A nanobody against the DUF4174 domain-containing protein from Roseimaritima

The surface covered by the binder ran from a long, acid-rich loop, across a strand with several hydrophobic side chains, to the edge of a helix. It belonged to the DUF4174 domain-containing protein from Roseimaritima, and the binder was a nanobody of 121 residues.

Target sequence: MSDPNAFQPVLVIVDGAPALWRLSEPVEGSQSDGGALALAVFSDAERANQYGQSELGAGRFRIETPDPQVTVRVLAACVQQGVAVAVLNPTGTTAGRAFDLKAILRRVREQLRAGEPLQF

Starting nanobody: QVQLVESGGGLVQAGGSLRLSCTASGYPISRAIMAWYRQAPGKERELVAAITRSGRIYYADSVKGRFTISRDNTKNTVSLQMDSLKPEDTAVYYCNAYVTNPTTGEISHFWGQGTQVTVSS

Backbone model:
């Protein structure tokens, strides 16, 4: 039985990079002053597509479901760029559930080492 | 379980001052982002001030220069000093802890019951 609280790896790609979502409150480790940017992640392609259509527009995005190795690299790159939070299934008005990105990266690395499915 | 209890609200004349306090139990505030929110009747709850684990501070534009957030990790207390109060500051003020689950990484908010601040003209 899957963990309903798991962090999901489906991404929306805009202009060659994972989509970011603007938070309204400060977060630890953020670069930005007036609102931190979070990595947007989705539990499935349907939610990712709905987000891309409503917030970015047709032809402005694509959806990727990276394998576990690529997922680790994407998360690590985001952390290196100062993105401190991931948000699961955001919409135009809600962040959805929020996660500390370094903690998620640690969990994904553990799951990968153990040969387990990624369940965020 | 994290519990937050606010105190220090009340009635004050415009131009006056109040100091709000929020004492946490069940969790060390040194490990949380601590914040004050407020909600006036008929309005959405808004972030007023926050202090991160590293001590970085945020204020809403409407309160900059008048309000000061601080924390005392020894007493497990976060405070909001409110000076030069205006009638538009009238609201219920809520303490909030923004807590990361160390196992899952999920970030949750814990809220106090709120304390009323009323600023008369």
């Amino acid at each position: 039985m899957s963990d309903p609280n798991a962090f999901q790896p489906v991404l929306v790609i805009v202009d060659g990079a994972p989509a970011l979502w603007r938070l309204s409150e400060p977060v630890e480790g953020s670069q930005s002053d007036g609102g931190a940017l979070a990595l947007a992640v989705f539990s499935d392609a349907e939610r990712a597509n709905q987000y891309g259509q409503s917030e970015l527009g047709a032809g402005r995005f694509r959806i990727e479901t990276p394998d576990p190795q690529v997922t680790v690299r994407v998360l690590a790159a985001c952390v290196q760029q100062g993105v401190a939070v991931a948000v699961l299934n955001p919409t135009g008005t809600t962040a959805g559930r929020a996660f500390d990105l370094k903690a998620i990266l640690r969990r994904v690395r553990e799951q990968l080492r153990a040969g387990e499915p990624l369940q965020f | 379980q994290v519990q937050l209890v606010e105190s220090g609200g009340g009635l004050v004349q415009a131009g006056g001052s109040l100091r709000l306090s929020c004492t946490a139990s069940g969790y060390p505030i040194s490990r949380a982002i601590m914040a004050w929110y407020r909600q006036a009747p008929g309005k959405e709850r808004e972030l007023v001030a926050a202090i991160t684990r590293s001590g970085r501070i945020y204020y809403a534009d409407s309160v900059k220069g008048r309000f000061t957030i601080s924390r005392d990790n020894t007493k497990n207390t976060v405070s909001l000093q409110m000076d030069s109060l205006k009638p538009e500051d009238t609201a219920v003020y809520y303490c909030n802890a923004y807590v990361t689950n160390p196992t899952t990484g999920e970030i949750s908010h814990f809220w106090g019951q709120g304390t009323q601040v009323t600023v008369s003209s």

All structures and binding effects were evaluated in silico, and none was measured. Numbering is sequential along each chain and follows no antibody scheme. Every mutation was in the binder, and each step was compared with the baseline, the best design up to that point.

At the start, the binder's CDR2 lay against the target loop from Glu25 to Asp33. Its CDR3 ran along the target strand from Arg97 to Asp100 and reached Arg107 in the helix.

The first step combined Arg56Ser in CDR2 with Thr103Ser in CDR3. Arg56 had hydrogen-bonded to the backbone of the target's Ser30 and Ser32, while Thr103 only grazed the target's Arg107. The predicted outcome for engagement of the target was essentially no change, and the baseline stayed. Ser56 made no lasting contact, and Ser103 formed a backbone hydrogen bond with Arg107. Either the loss and the gain offset each other, or neither mattered much.

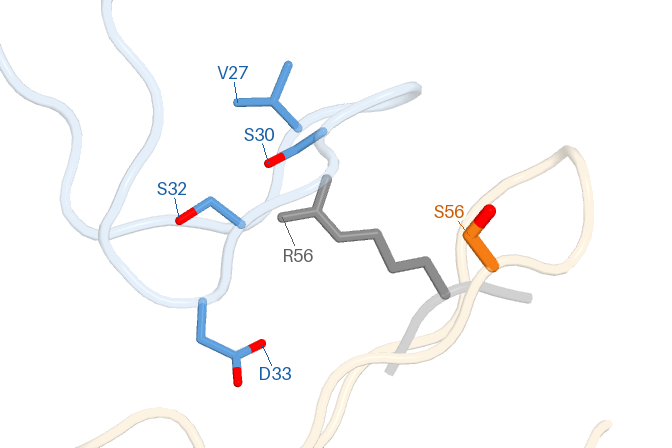
Arg56Ser near the target's Val27, Ser30, Ser32 and Asp33, with the old side chain in gray, the new one in orange and target residues in blue. The close-ups each come from a single predicted structure, whose polar contacts are dashed; a bond that most other predictions lack is treated as absent in the text.

The next step was Arg53Phe in CDR2. Arg53 had lain against the target's Glu28, holding it through a salt bridge and a backbone hydrogen bond. With this mutation applied, contact with the target was predicted to weaken sharply. No reliable bound arrangement emerged. Phenylalanine cannot pair with a carboxylate, so losing the salt bridge was a likely cause.

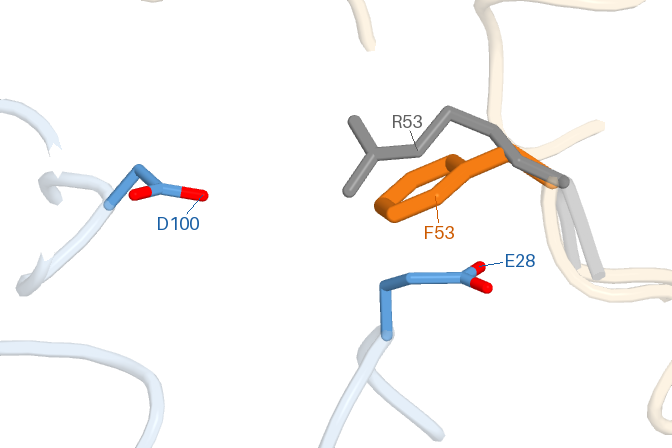
Arg53Phe laid onto the earlier design's pose, beside the target's Glu28 and Asp100.

Arg53Ile replaced the same partner of Glu28, together with Thr104Asp in CDR3, where the backbone had hydrogen-bonded to the target's Arg107. Were the binder to take on both, the expected result would be a large loss of binding. The complex again could not be placed with confidence. Asp104 may have contributed, but the two hydrophobic replacements at position 53 both suggested a need for positive charge there.

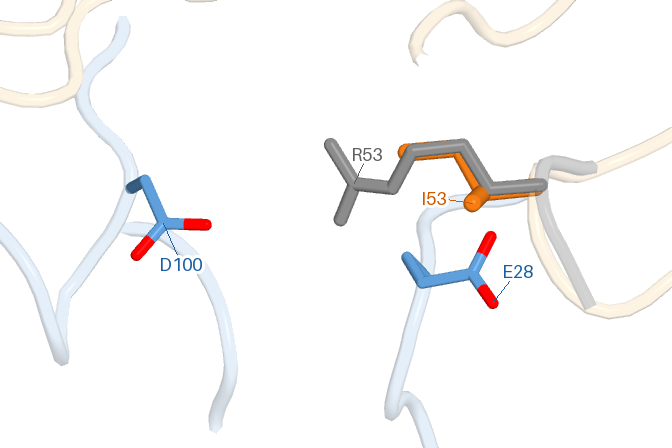
Arg53Ile laid onto the earlier design's pose, with the target's Glu28 and Asp100.

Tyr58Met and Ile107Val came next. Tyr58 in CDR2 had rested on the target's Pro26. Ile107 in CDR3 had nestled against the target's Val85, Ala98, Phe99 and Asp100, pairing backbone to backbone with Ala98. In this variant, the modelled interaction was greatly weakened, and its pose was uncertain. Methionine lacks the flat ring that suits a proline, and valine fills less space than isoleucine, so either could have loosened the fit.

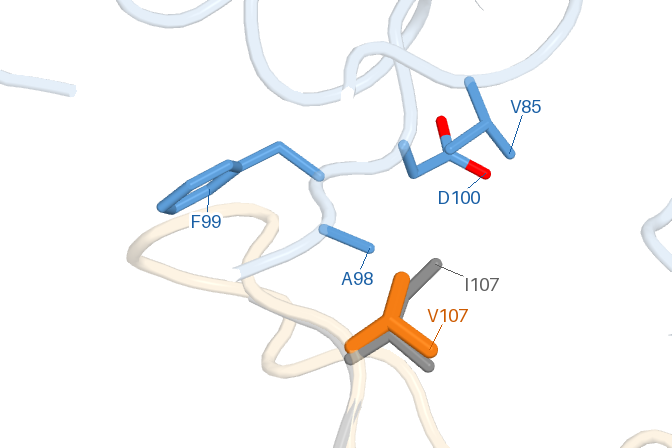
Ile107Val against the target's Val85, Ala98, Phe99 and Asp100.

Consider Ile57Leu in CDR2 with Tyr98Arg in CDR3, where Ile57 had no stable contact and Tyr98 only brushed the target's Pro26. The pair improved predicted binding and became the baseline. Arg98 lay against the target's Glu25, formed a salt bridge with it and hydrogen-bonded to the backbone of Pro26. The binder's framework Tyr37 also gained a hydrogen bond to Glu25, although its Ala50 lost touch with Pro26. Leu57 still made no regular contact, so a positive charge meeting the acidic loop was the likelier explanation, though the mutations were never separated.

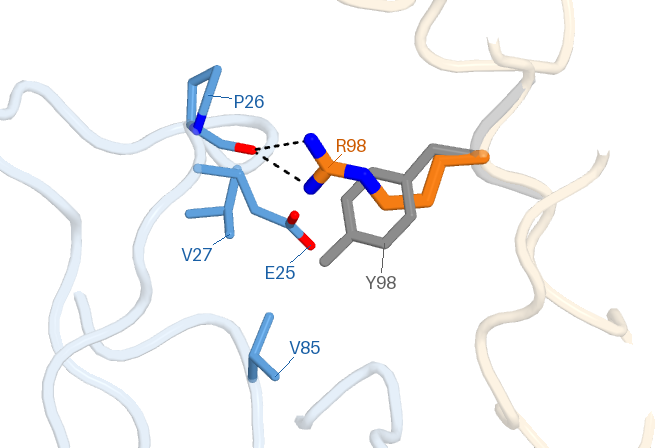
Tyr98Arg among the target's Glu25, Pro26, Val27 and Val85.

Thr52Ser then altered a CDR2 residue that had hydrogen-bonded to the target's Glu28. The computed outcome for engagement was a loss, and the baseline stayed. Ser52 touched Glu28 but no longer made the hydrogen bond. Serine keeps the hydroxyl, so in these surroundings threonine's methyl group may have helped to aim it.

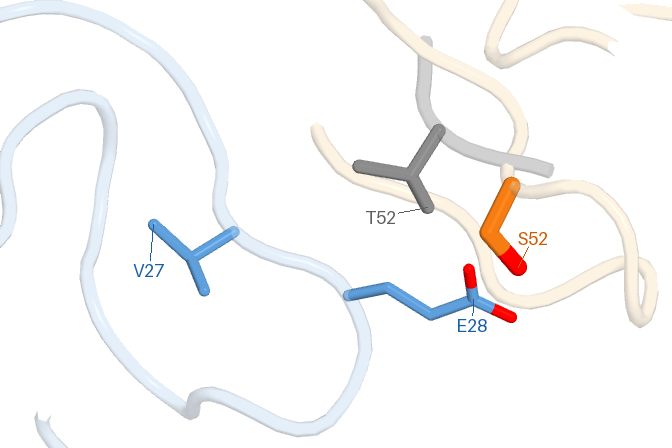
Thr52Ser beside the target's Val27 and Glu28.

The following step paired Arg56Asn with Gly105Arg. In this baseline Arg56 lay against the target's Gln31, and Gly105 in CDR3 shared a backbone hydrogen bond with the target's Asp100. With both applied, contact was expected to weaken greatly. Asn56 barely reached the target's Gly29. Arg105 kept the backbone bond and pressed against Ala103, Ile104 and Arg107 of the target helix. Elsewhere, the binder's Thr52 gained packing on Glu28 and its Thr100 a hydrogen bond to Asp100. The added contacts did not compensate, perhaps because Arg105 brought a positive charge close to Arg107, though the shorter residue at 56 could have shared the blame.

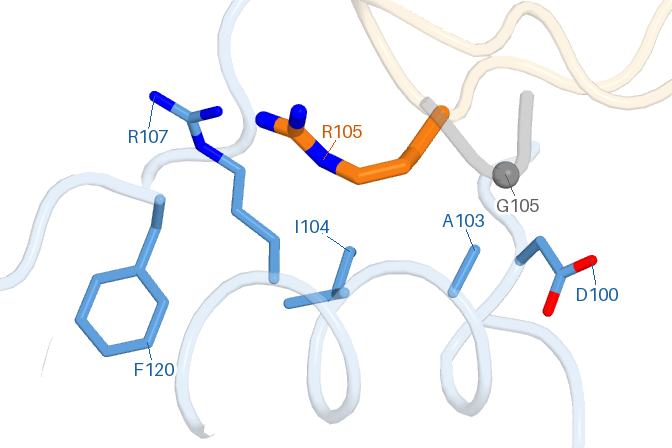
Gly105Arg with the target's Asp100, Ala103, Ile104, Arg107 and Phe120.

Tyr58His was tried with Glu106Ser. Tyr58 had covered the target's Pro26, while Glu106 in CDR3 had formed a salt bridge with the target's Arg97 and leaned on Phe99. Were the binder to adopt these, the predicted result would be a severe loss of binding. No dependable pose was found. Histidine offers proline a smaller, more polar ring, and serine cannot replace the charge pair, so both ends of the interface may have suffered.

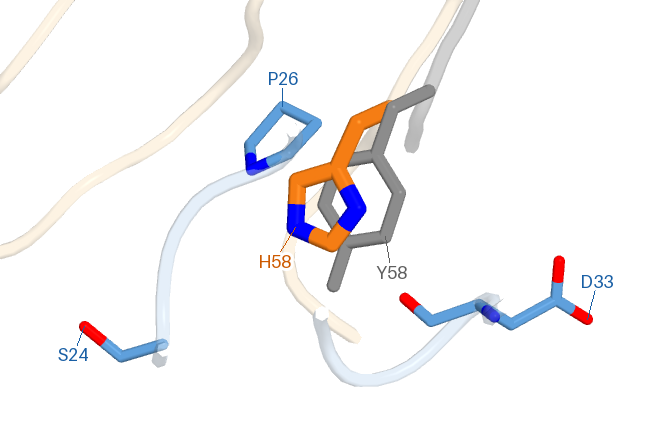
Tyr58His near the target's Ser24, Pro26 and Asp33.

Tyr58Thr and Glu106Pro changed the same partners of the target's Pro26, Arg97 and Phe99. In this variant, the computed interaction was much weaker, with no convincing bound position. Besides removing the ring and the charge, the pair introduced a proline that might have distorted CDR3 where it followed the target strand. The individual costs remained unknown.

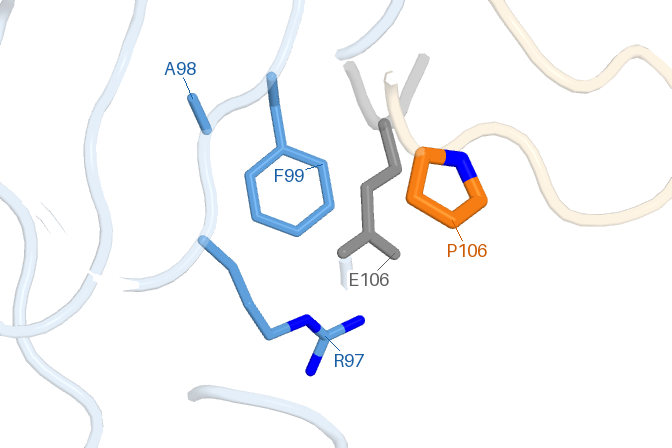
Glu106Pro laid onto the earlier design's pose, next to the target's Arg97, Ala98 and Phe99.

Consider next Ile107Asp alone, at the residue that sat against the target's Val85, Ala98 and Phe99 and bonded to the Ala98 backbone. It worsened predicted binding drastically and left the pose unresolved. A carboxylate is costly to bury among hydrophobic side chains, which probably explained the result.

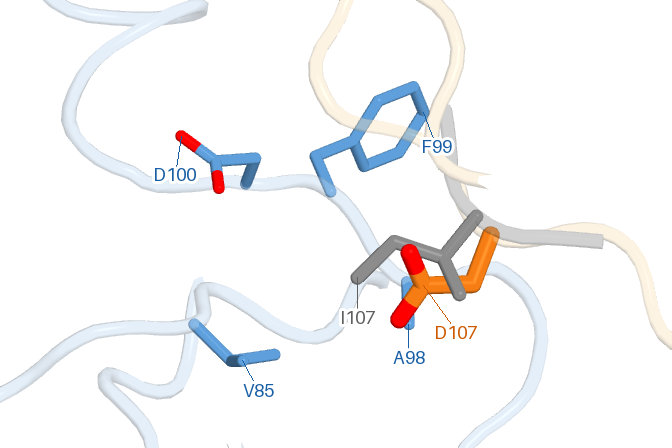
Ile107Asp laid onto the earlier design's pose, facing the target's Val85, Ala98, Phe99 and Asp100.

Thr52Tyr was then combined with Gly105Arg, replacing the hydrogen-bond partners of the target's Glu28 and Asp100, respectively. The predicted outcome for engagement was a large loss. No trustworthy complex was available to inspect. Tyrosine may have been too bulky beside Glu28, and Arg105 had now appeared in two poor variants, though never alone.

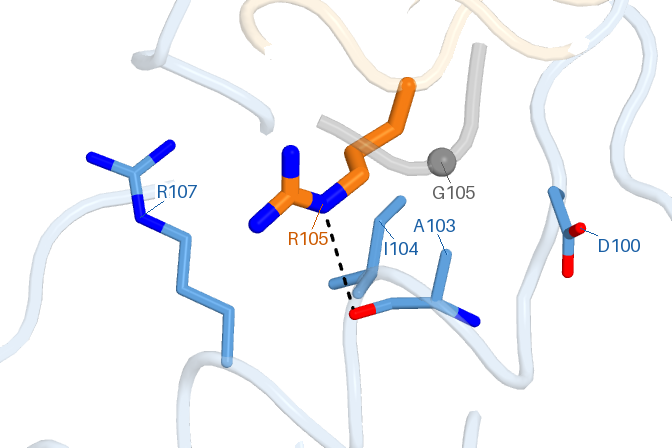
Gly105Arg beside the target's Asp100, Ala103, Ile104 and Arg107.

Another step joined Thr52Ser to Thr100Val. Thr52 had bonded to the target's Glu28, and Thr100 in CDR3 had rested against the target's Asp100. With the pair applied, contact was predicted to weaken. Val100 still touched Asp100, while Ser52 kept only packing against Glu28. The binder's Arg53 and Ser54 lost their backbone bonds to Glu28, and its Ile33 came away from the target's Val27. Since Thr52Ser alone had already lost ground on this baseline, the valine's part was unclear.

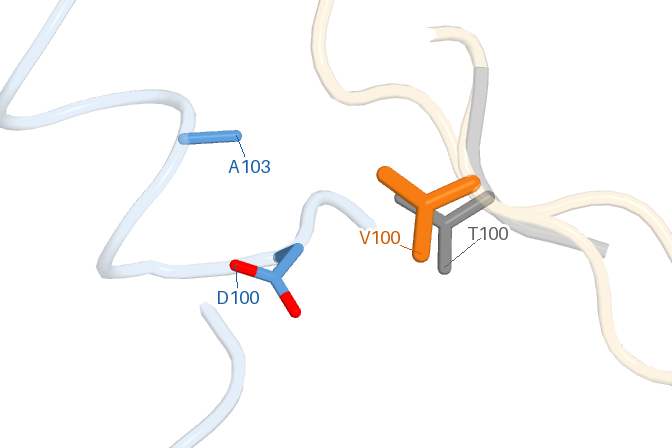
Thr100Val with the target's Asp100 and Ala103.

Thr100Asn and Ile107Phe changed the residues lying on the target's Asp100 and on its Val85, Ala98 and Phe99, respectively. Were the binder to carry both, the modelled result would be a large loss of binding. Asn100 hardly reached Asp100, but Phe107 kept the hydrophobic contacts and the backbone bond, and also touched Asp100. The binder's Ala50 regained Pro26, and its Arg56 bonded to the backbone of the target's Ser32. These contacts did not explain so large a drop, although the bigger ring may have fitted awkwardly.

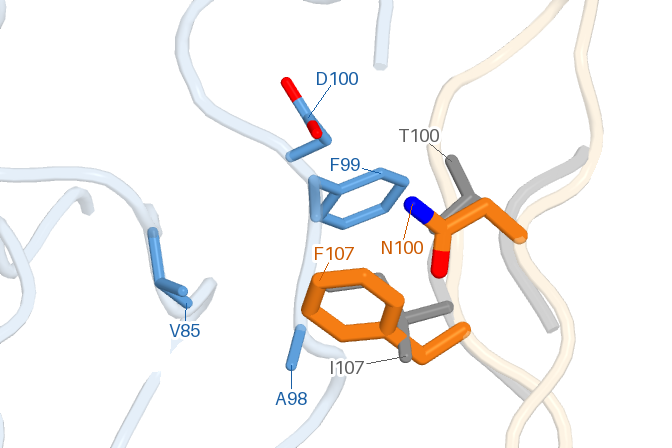
Ile107Phe and Thr100Asn against the target's Val85, Ala98, Phe99 and Asp100.

Ile33Phe enlarged a CDR1 residue that had touched the target's Val27. In this variant, the predicted interaction was strengthened, and it became the baseline. Phe33 spread across the target's Pro26, Val27 and Glu28, while the binder's Tyr37 settled against Glu25 and its Thr52 against Glu28. The binder's Ser54 lost its hydrogen bonds to Glu28, and Arg98 its packing on Glu25. Broader coverage of the loop by the ring apparently outweighed those losses.

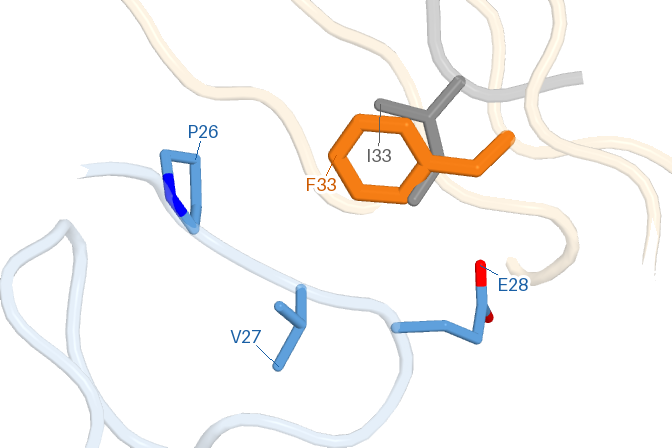
Ile33Phe over the target's Pro26, Val27 and Glu28.

Consider Thr52Ser with Thr100Ser, made when Thr52 was simply resting against the target's Glu28 and Thr100 against the target's Asp100. The pair improved computed binding and was carried forward as the baseline. Ser100 added a hydrogen bond to Asp100, while Ser52 scarcely touched Glu28. The binder's Tyr58 now met the target's Ser30 and bonded to its backbone, and the backbone of the binder's Tyr59 bonded to the target's Asp33, although Phe33 left Pro26. Thr52Ser had been unfavorable earlier, but with Phe33 present the threonine had no hydrogen bond left to lose. The gain could have come from Ser100, from a resettling of CDR2, or from both.

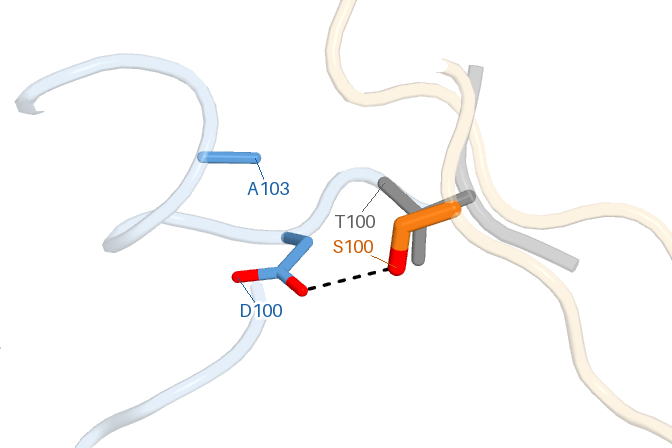
Thr100Ser beside the target's Asp100 and Ala103.

Arg56Lys was then paired with Ser100Lys. Arg56 had lain on the target's Gln31, hydrogen-bonding to it and to the backbone of Ser30, and Ser100 had bonded to the target's Asp100. The expected outcome for engagement was a loss, and the baseline stayed. Both lysines touched their partners, Gln31 and Asp100, but the hydrogen bonds were gone, and Lys100 formed no salt bridge. A complementary charge apparently did little without suitable geometry, though the loss could not be assigned to one position.

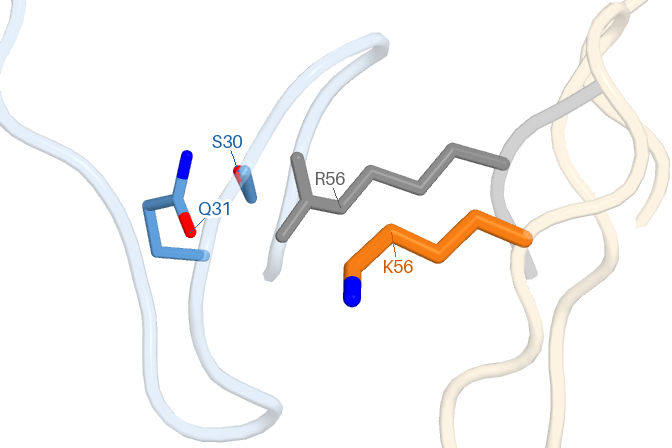
Arg56Lys near the target's Ser30 and Gln31.

The best design overall carried Ile33Phe, Thr52Ser, Ile57Leu, Tyr98Arg and Thr100Ser. It was predicted to bind far better than the start, with a confidently modelled interface.

Final nanobody: QVQLVESGGGLVQAGGSLRLSCTASGYPISRAFMAWYRQAPGKERELVAAISRSGRLYYADSVKGRFTISRDNTKNTVSLQMDSLKPEDTAVYYCNARVSNPTTGEISHFWGQGTQVTVSS

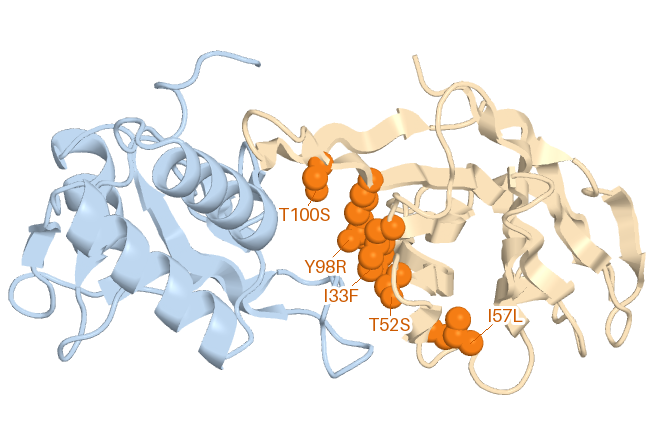
The whole final complex, with the target in pale blue, the binder in pale orange and side chains that differ from the start as orange spheres.

Along the target's acidic loop, the predictions favored positive charge and aromatic cover. The binder's Arg53 paired with Glu28, and in the best design with Asp100 too, while its Arg98 paired with Glu25, supported by Tyr37. The framework's Lys64 met the target's Asp33, though it was never varied. Phenylalanine suited binder position 33 over Val27 and Glu28. Tyr58 appeared worth keeping on Pro26, although it was only ever replaced alongside other mutations. Position 56 looked more negotiable, and the choice between serine and threonine at 52 depended on the surrounding mutations.

Along the target strand, the predictions favored keeping the backbone pairing made by the binder's Gly105 and Ile107, with isoleucine against Val85, Ala98 and Phe99. They also favored glutamate at 106 opposite the target's Arg97, and a small hydroxyl side chain at 100 opposite its Asp100. The clearest things to avoid were a hydrophobic residue at binder position 53 and an acid at 107. Evidence from paired mutations also argued against bulk at 52, a different size of hydrophobic residue at 107, and an arginine at 105 beside the target's Arg107.